# Reworking a minibinder for a DUF4440 protein

The target is a DUF4440 domain-containing protein from Actinomycetes.

Target sequence: MPDTTDVIAAAEARAAALADGDAARLLELLHPDFCWTTHTGQVFDRTDYVRRNTEGVTVWRSQALVDPRVRVVGDTAVLLAEVADVVLGADGEPETFRMPMTQVWVRRGAGWVCLAGHAGPRLTATPTAG

Starting minibinder: LFDVDIESLSDEELEKYVDIVEEAVKNGTEDGKKLFKIIRELFKRAERAPDPELGEKLKKKLEKIFDPIN

Co-folded model of the target and the binder:
């Protein structure tokens, strides 16, 4: 489905913008009413989310979407994936965090923008691909 | 205040200062690059804590501060 491919591409662009610290690109990919819920239950609006991820304590290396699955219903898409987030830890070394994630994308103009996302609890074991 | 001499802090002062930094990160009102530098310095200080149980507790606390907002 072209919509499924486009939604996955948008989610990968969001991950790249995090890794690049690219606030302008993040803003382009986020709906004006965007909110994000973290794995600890904190909720951040669009402005605060972008500021904290580009000017905050988190120093991003990468986000990988593992086995993303997308369901499109009209102008709304739900993306389910496991993510592998790599950031600098308190000791200055890269650290990987894995968690299930749900993202809600909506059609806006010619593209897709993220309306909301929710990170699930961190996984404690490395997935073994069959 | 970010002009604290972290090396001179007692274990009790260190624990209180880590709590202050954690709250500053939660509030998001401070310069994140300055906070990152302070957290790095606090981690090193916790590694050298005279009370090793407190040092490990504080290191774990500081590691949690770096949870990504993904």
């Amino acid at each position: 489905m072209p919509d499924t491919t486009d939604v996955i591409a948008a989610a990968e662009a969001r991950a790249a913008a995090l890794a690049d610290g690219d606030a302008a690109r993040l803003l382009e990919l986020l709906h004006p009413d965007f909110c994000w819920t973290t794995h600890t239950g904190q909720v951040f609006d669009r402005t605060d989310y972008v500021r904290r991820n580009t000017e905050g304590v988190t120093v991003w290396r990468s986000q990988a979407l593992v086995d993303p699955r997308v369901r499109v219903v009209g102008d709304t898409a739900v993306l389910l994936a496991e993510v592998a987030d790599v950031v600098l830890g308190a000791d200055g070394e890269p650290e990987t965090f894995r968690m299930p994630m749900t993202q809600v994308w909506v059609r806006r103009g010619a593209g897709w923008v993220c309306l909301a996302g929710h990170a699930g609890p961190r996984l404690t074991a490395t997935p073994t691909a069959g | 205040l970010f002009d604290v001499d972290i090396e001179s802090l007692s274990d009790e002062e260190l624990e209180k200062y880590v709590d202050i930094v954690e709250e500053a990160v939660k509030n998001g009102t401070e310069d994140g690059k300055k906070l990152f530098k302070i957290i790095r310095e606090l981690f090193k200080r916790a590694e050298r804590a005279p009370d090793p149980e407190l040092g490990e507790k504080l290191k774990k606390k500081l590691e949690k501060i770096f949870d990504p907002i993904n």

Every binding outcome here is computed from the interface of a predicted structure, so neither structures nor outcomes are measurements.

1. Is Arg40Val + Phe43Tyr, in the binder's second helix, a predicted gain, loss or wash? A gain. Arg40 hydrogen-bonds to the backbone of target Ala90 and Asp91. Valine gives up those bonds but still rests against target Asp91 and Gly92, while Tyr43 covers target Ala90 and Asp91 as phenylalanine does. A compact nonpolar side chain may suit this loop better than a long, flexible one, though either replacement could be responsible. This variant becomes the parent, the design on which further replacements are made.

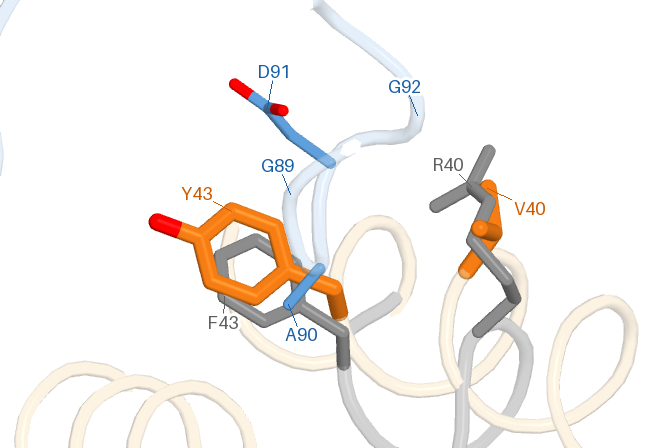
Arg40Val + Phe43Tyr beside target Gly89 to Gly92, with old side chains in gray, new ones in orange and target residues in blue. Each close-up shows one of several predicted models, with close polar atoms joined by dashes; only those that persist from model to model count as bonds in the text.

2. What does Phe36Leu + Asn70Leu do to predicted binding? It weakens it. In the second helix, Leu36 keeps target Val59 but no longer reaches Leu88. Asn70, the binder's last residue, hydrogen-bonds to target Trp36 and Asp85 through its side chain and to Arg14 and Tyr49 through its backbone. Leucine finds nonpolar company in target Phe97 and Met99, but its only hydrogen bond runs from its backbone to Trp36. Binder Asp67 also loses its salt bridge to target Arg122, suggesting a disturbance along the binder's tail.

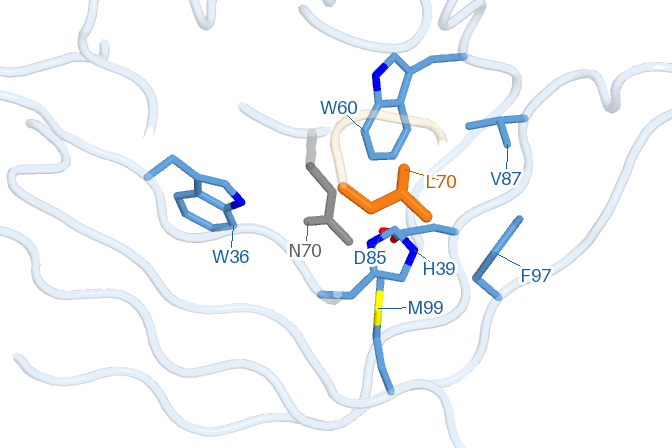
Asn70Leu among target Trp36, His39, Trp60, Asp85, Phe97 and Met99.

3. In predicted binding, is Val25Tyr + Asp67Gly an improvement or a regression from the parent? A large regression. The binder cannot be placed reliably, so only the old contacts offer clues. Val25, in the first helix, sits against target Val57, and Asp67, in the tail, bonds to target His39 and Arg122. Glycine removes that carboxylate and may loosen the tail, while tyrosine may be too bulky for valine's place.

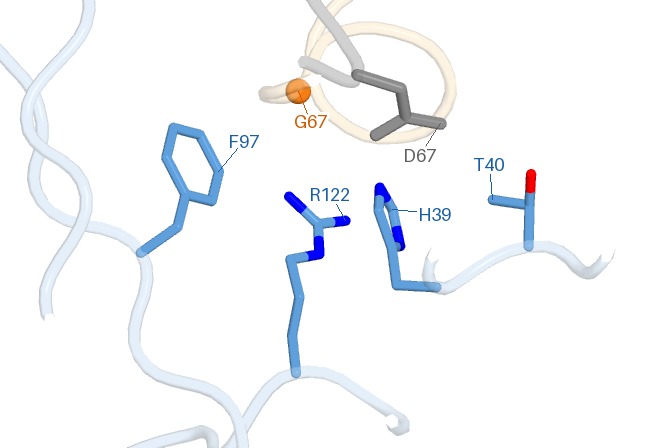
Asp67Gly near target His39, Thr40, Phe97 and Arg122.

4. A quick check on Lys26Glu + Ile69Phe: gain, loss or wash? A predicted loss. Position 26, in the first helix, keeps its backbone hydrogen bond to target Arg52 despite the reversed charge. In the tail, Phe69 retains isoleucine's contacts with target Thr38, Phe44 and Arg52, but loses Tyr49 and a backbone bond to Asn53. A flat ring probably fits here less well than a branched chain, although Glu26 may share the blame.

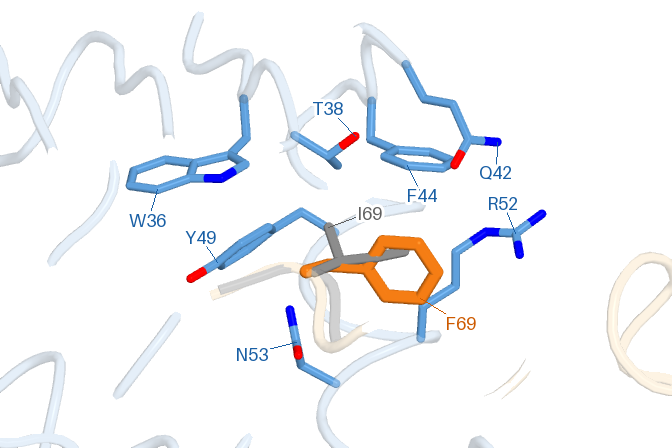
Ile69Phe with target Thr38, Phe44, Tyr49, Arg52 and Asn53.

5. How does Glu63Tyr + Asn70Trp affect modelled binding? It weakens it sharply. In the third helix, Glu63 only grazes target Ala90, whereas tyrosine reaches Glu95. Trp70 lies against target Trp60, Val87, Phe97 and Arg122 and makes a backbone bond with His39, but all of asparagine's hydrogen bonds disappear. Binder Asp67 also releases target His39. The added aromatic surface apparently cannot pay for the lost polar anchoring.

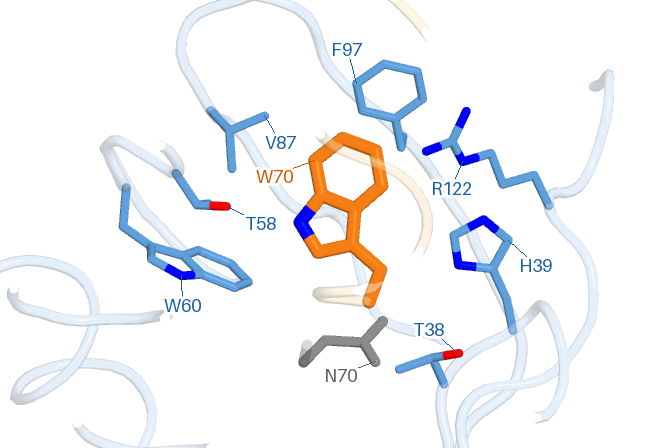
Asn70Trp near target His39, Trp60, Val87, Phe97 and Arg122, with the old binder laid onto the new pose.

6. Does Lys26Glu + Phe36His improve on the parent's predicted binding, or set it back? It sets it back. Glu26 again preserves the backbone bond to target Arg52. His36 touches target Val59 but loses Leu88, and binder Ile39 leaves target Ala90. A smaller, more polar ring is plausibly a poorer partner for these aliphatic side chains, though its effect is not isolated.

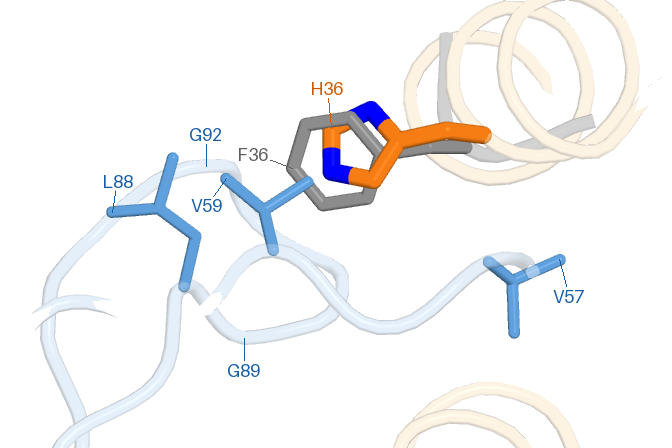
Phe36His beside target Val57, Val59 and Leu88.

7. Is Phe36His + Ile69His a gain, a loss or a wash? A computed loss. This time His36 keeps both target Val59 and Leu88, so reach alone is not a general explanation at that position. His69 holds target Phe44 and Arg52 but gives up Thr38, Tyr49 and the backbone bond to Asn53. Both replacements put polar rings where the parent uses hydrocarbon, which may be the common cost.

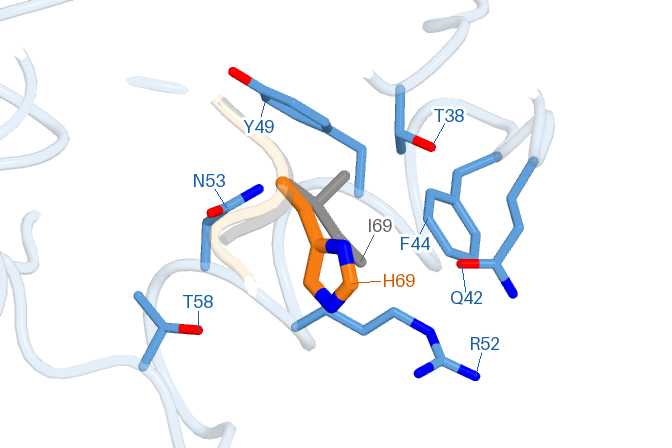
Ile69His among target Thr38, Phe44, Tyr49, Arg52 and Asn53.

8. What is Tyr43Asn + Pro68Glu expected to do to binding? Weaken it greatly, with no dependable bound arrangement emerging. In the parent, Tyr43 covers target Ala90 and Asp91, and Pro68 nestles against target Trp60, Val87 and Phe97. Asparagine offers less surface, while glutamate would bring charge to a nonpolar patch and remove proline's restraint on the tail. Either could matter.

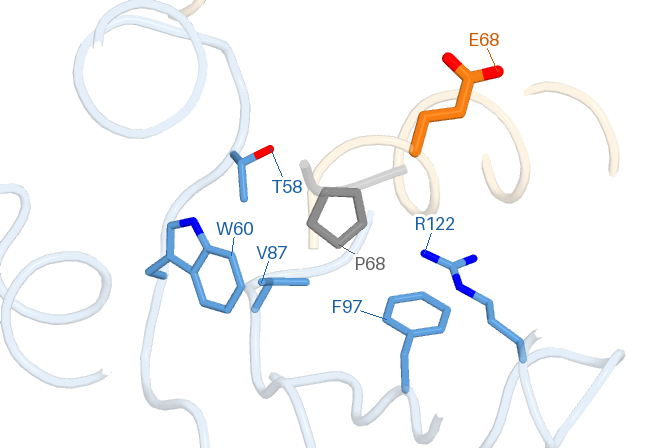
Pro68Glu near target Trp60, Val87 and Phe97, with the variant laid onto the earlier design's pose.

9. Is Asn27Trp + Gly32Leu an improvement or a regression in modelled binding? A severe regression, and the binder's position becomes uncertain. Asn27, in the first helix, only brushes target Arg52, but Gly32, in the second, forms a backbone-to-backbone hydrogen bond with target Glu55. Such a close approach may leave no room for leucine. The bulky tryptophan could also interfere.

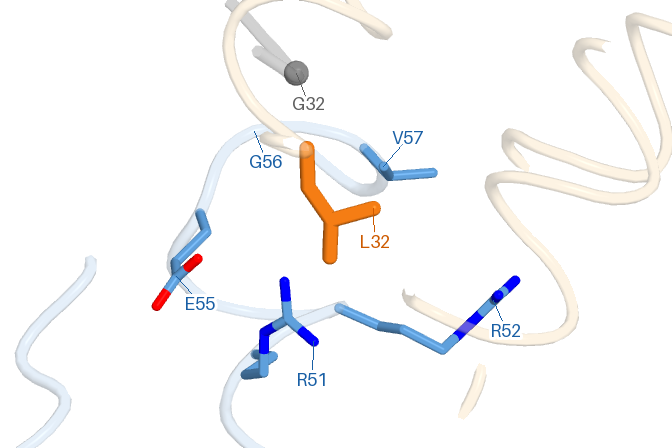
Gly32Leu beside target Arg51, Arg52, Glu55, Gly56 and Val57.

10. Gain, loss or wash for Ile39Arg + Pro68His? A predicted loss. His68 keeps proline's neighbors and adds hydrogen bonds to target Asp85 and Arg122. In the second helix, however, Arg39 trades isoleucine's contact with target Ala90 for a faint touch on Val57, and binder Val25, Lys26 and Gly28 lose their holds on target Val57, Arg52 and Arg51. Losses along the helices may outweigh the new bonds in the tail.

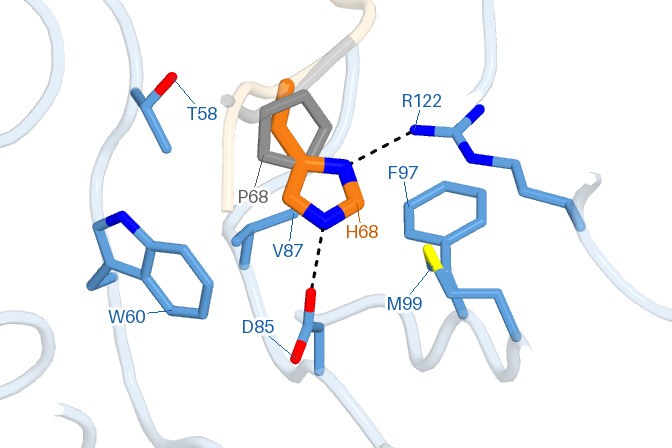
Pro68His with target Trp60, Asp85, Val87, Phe97 and Arg122.

11. What does Val40Ser + Leu62Ile do to computed binding? It weakens it. Ser40 hydrogen-bonds to the backbone of target Ala90 but abandons valine's packing against Asp91 and Gly92. Binder Ile39 and Phe66 also lose contacts with that loop. Position 62, in the third helix, hardly meets the target in either form. This hints that packing matters more than a hydrogen bond at position 40, though Ile62 could act through the binder's own fold.

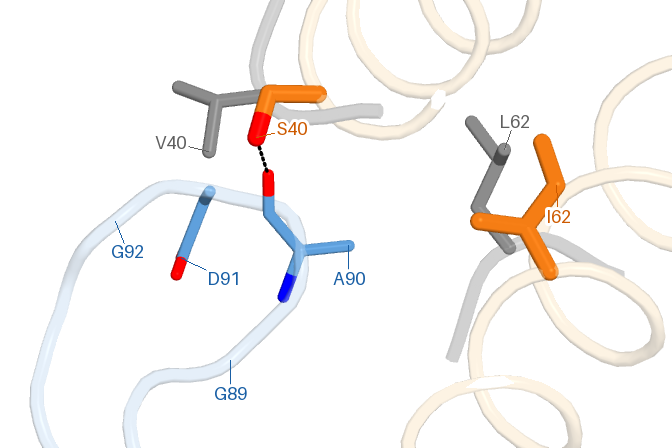
Val40Ser + Leu62Ile beside target Gly89, Ala90, Asp91 and Gly92.

12. Compared with the parent, is Asp67His + Pro68Asn an improvement or a regression? A predicted regression. His67 bonds to target His39 through its backbone but has no negative charge to pair with Arg122. Asn68 leaves target Trp60, Val87 and Phe97 and merely skims the area around Thr38. Binder Ile69 loses contacts too, suggesting that the aspartate and proline help position their neighbor.

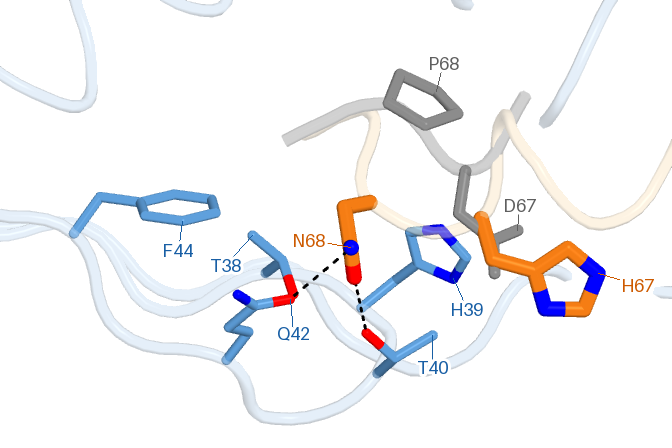
Asp67His + Pro68Asn near target Thr38, His39, Thr40 and Gln42, with the old binder laid onto the new pose.

13. A quick check on Phe66Ile + Asn70Gln: gain, loss or wash? A large predicted gain. At the end of the third helix, Ile66 keeps target Gly89 and Ala90 and adds Val57. Gln70 preserves the backbone bonds to target Arg14 and Tyr49 and the side-chain bond to Trp36, while exchanging Asp85 for His39. Its packing leaves target Trp60, retains Met101 and extends to Trp36, Met99 and Ala119. The extra methylene may let the amide reach farther without dislodging the backbone, but neither replacement is tested alone. Both carry forward in the new parent.

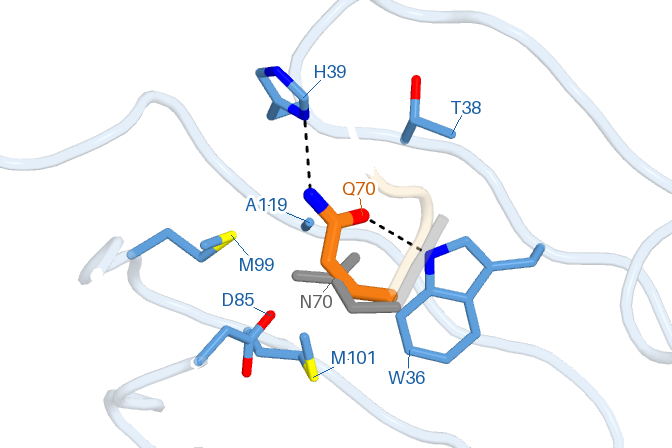
Asn70Gln among target Trp36, His39, Asp85, Met99, Met101 and Ala119.

14. How does Ile66Thr + Gln70Val change predicted binding? It weakens it greatly. The smaller, more polar Thr66 keeps target Ala90 but loses Val57 and Gly89. Val70 touches target Trp60 and Met99 and bonds to Trp36 through its backbone, yet it has no amide, and the links to Arg14, Tyr49 and His39 vanish. Binder Asp67 and Ile69 also shed contacts, consistent with a poorly seated tail.

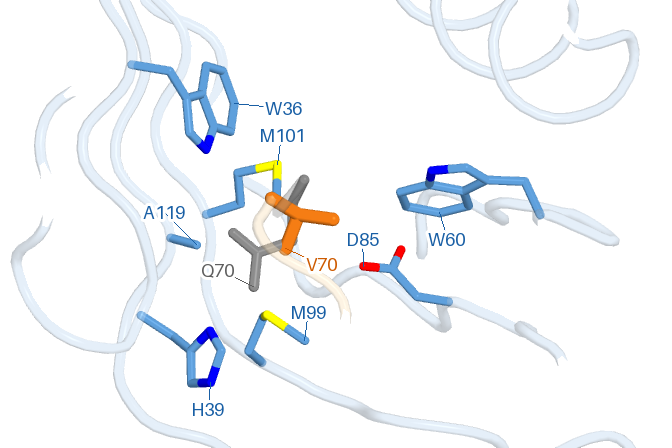
Gln70Val with target Trp36, His39, Trp60, Met99 and Met101.

15. In modelled binding, is Glu63Phe + Gln70Ile a step forward or back from the parent? A long step back. Phe63 turns a marginal contact into packing across target Gly89, Ala90, Asp91 and Glu95, although binder Val40 loses its place on that loop. Ile70 behaves much like valine, making a backbone bond to target Trp36 while losing Arg14, Tyr49 and His39. Extra coverage of the loop seems unable to compensate.

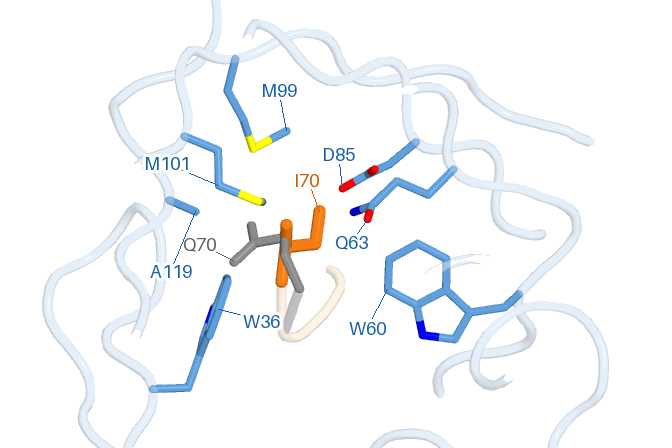
Gln70Ile near target Trp36, Trp60, Asp85 and Met99.

16. Does Lys44Arg + Glu63Asp come out as a gain, a loss or a wash? A predicted wash. Position 44, in the second helix, only grazes target Asp91 before and after, and position 63 stays similarly marginal beside target Ala90. Both replacements preserve charge at the edge of the interface, which probably explains the indifference. Binder Ile39 regains target Ala90 without evident benefit, and the parent stays as it is.

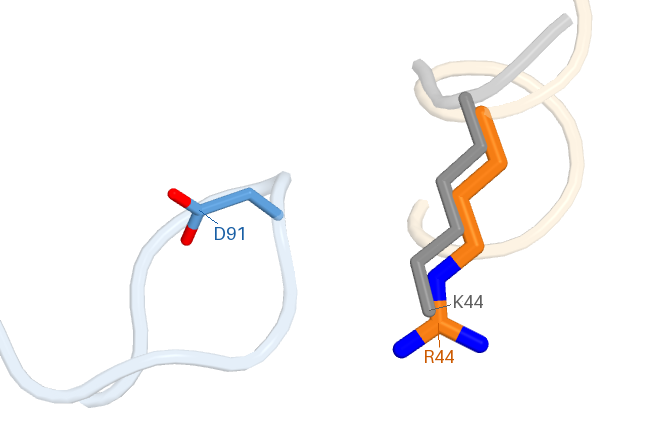
Lys44Arg beside target Asp91.

17. What does Ile69Asn + Gln70Tyr do to expected binding? It weakens it. Asn69 hydrogen-bonds to target Thr38, Thr40 and Gln42 but leaves isoleucine's seat against Phe44, Tyr49, Arg52 and Asn53. Tyr70 bonds to target Asp85 and, through its backbone, Trp36, while losing Arg14, Tyr49 and His39. The new hydrogen bonds appear to be poor substitutes, perhaps because polar groups must give up water to form them.

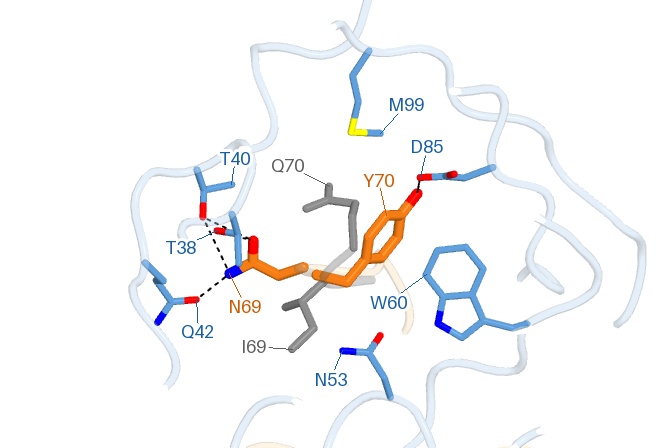
Ile69Asn + Gln70Tyr with target Thr38, Thr40, Gln42, Trp60 and Asp85.

18. Is Phe36Ser + Val40Asp an improvement or a regression in predicted binding? A large regression. Ser36 touches target Val57 instead of spanning Val59 and Leu88, and Asp40 makes only glancing contact with the loop that valine rests on. Binder Ile66 also loses target Gly89. The second helix surrenders nonpolar surface, and its new carboxylate may be repelled by target Asp91.

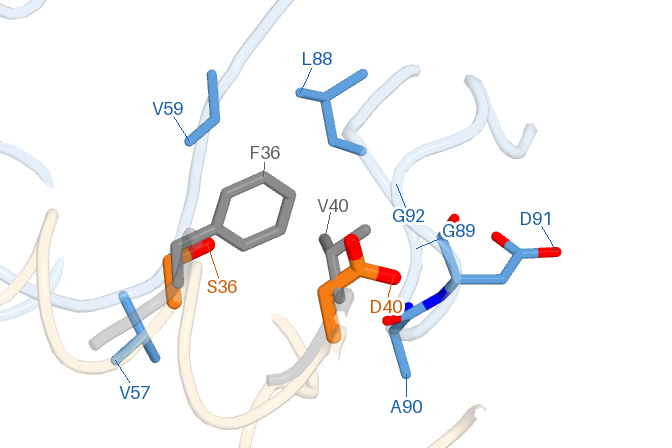
Phe36Ser + Val40Asp near target Val57, Val59, Leu88 and Asp91.

19. Gain, loss or wash for Val40Asn + Gln70Trp? A large computed loss, with the binder shifting on the target. Unlike valine, Asn40 finds no lasting contact. Trp70 again lies against target Trp60, Val87 and Phe97 with a backbone bond to His39, in place of glutamine's network. Binder Asp67 loses both target His39 and Arg122. As in the earlier tryptophan variant, the ring may be too large to let the tail sit normally.

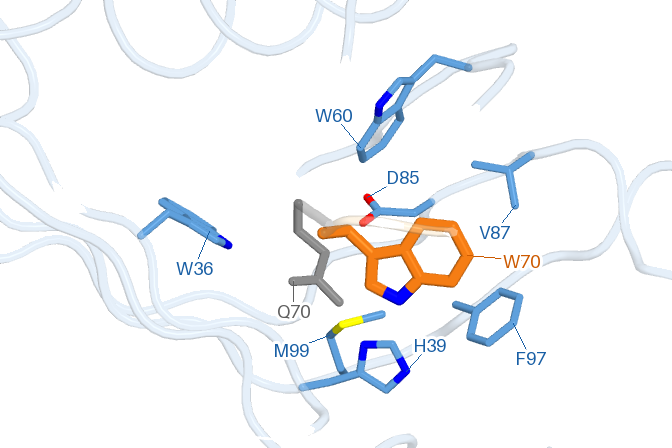
Gln70Trp among target Trp36, His39, Trp60, Val87, Phe97 and Met99.

The best design overall is variant 13, which carries Arg40Val + Phe43Tyr + Phe66Ile + Asn70Gln. It is predicted to bind far better than the starting design, and its interface is modelled with confidence.

Final sequence: LFDVDIESLSDEELEKYVDIVEEAVKNGTEDGKKLFKIIVELYKRAERAPDPELGEKLKKKLEKIIDPIQ

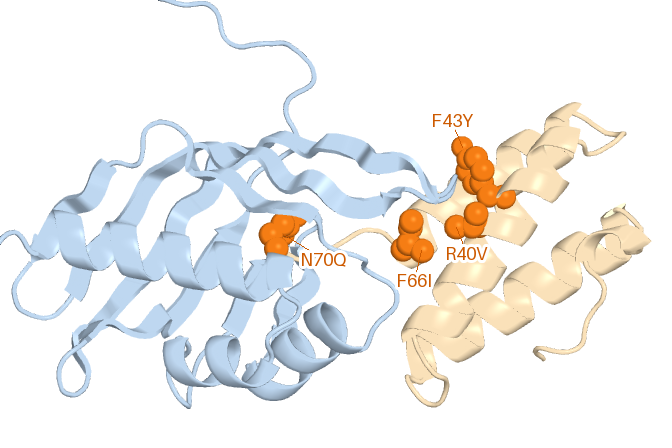
The whole final complex, with the target in pale blue, the binder in pale orange and side chains that differ from the start as orange spheres.

So what does this target want? Because the replacements come in pairs, preferences at single positions are inferences. The predictions most clearly favor a well-anchored binder tail. Position 70 suits an amide, with glutamine in the best design bonding to target Trp36 and His39 while its backbone holds Arg14 and Tyr49. Before it, the favored tail has an acidic Asp67 for target His39 and Arg122, a rigid Pro68 against target Val87 and Phe97, and a branched, nonpolar Ile69 against target Thr38, Phe44 and Tyr49.

Along the helices, the predictions favor mostly nonpolar packing. Binder Phe36 spans target Val59 and Leu88, while a compact Val40, an aromatic Tyr43 and a branched Ile66 on the binder surround the target's Gly89 to Gly92 loop. Binder Val25, Leu35, Ile39 and Ile66 gather around target Val57, and glycine at binder position 32 appears to allow a close backbone approach to target Glu55.

The predictions disfavor aliphatic or aromatic side chains at binder position 70, rings or polar groups at 69, smaller side chains at 36, polar ones at 40, and removal of Asp67 or Pro68. Added hydrogen bonds or bulk generally bring no predicted benefit when they cost these contacts.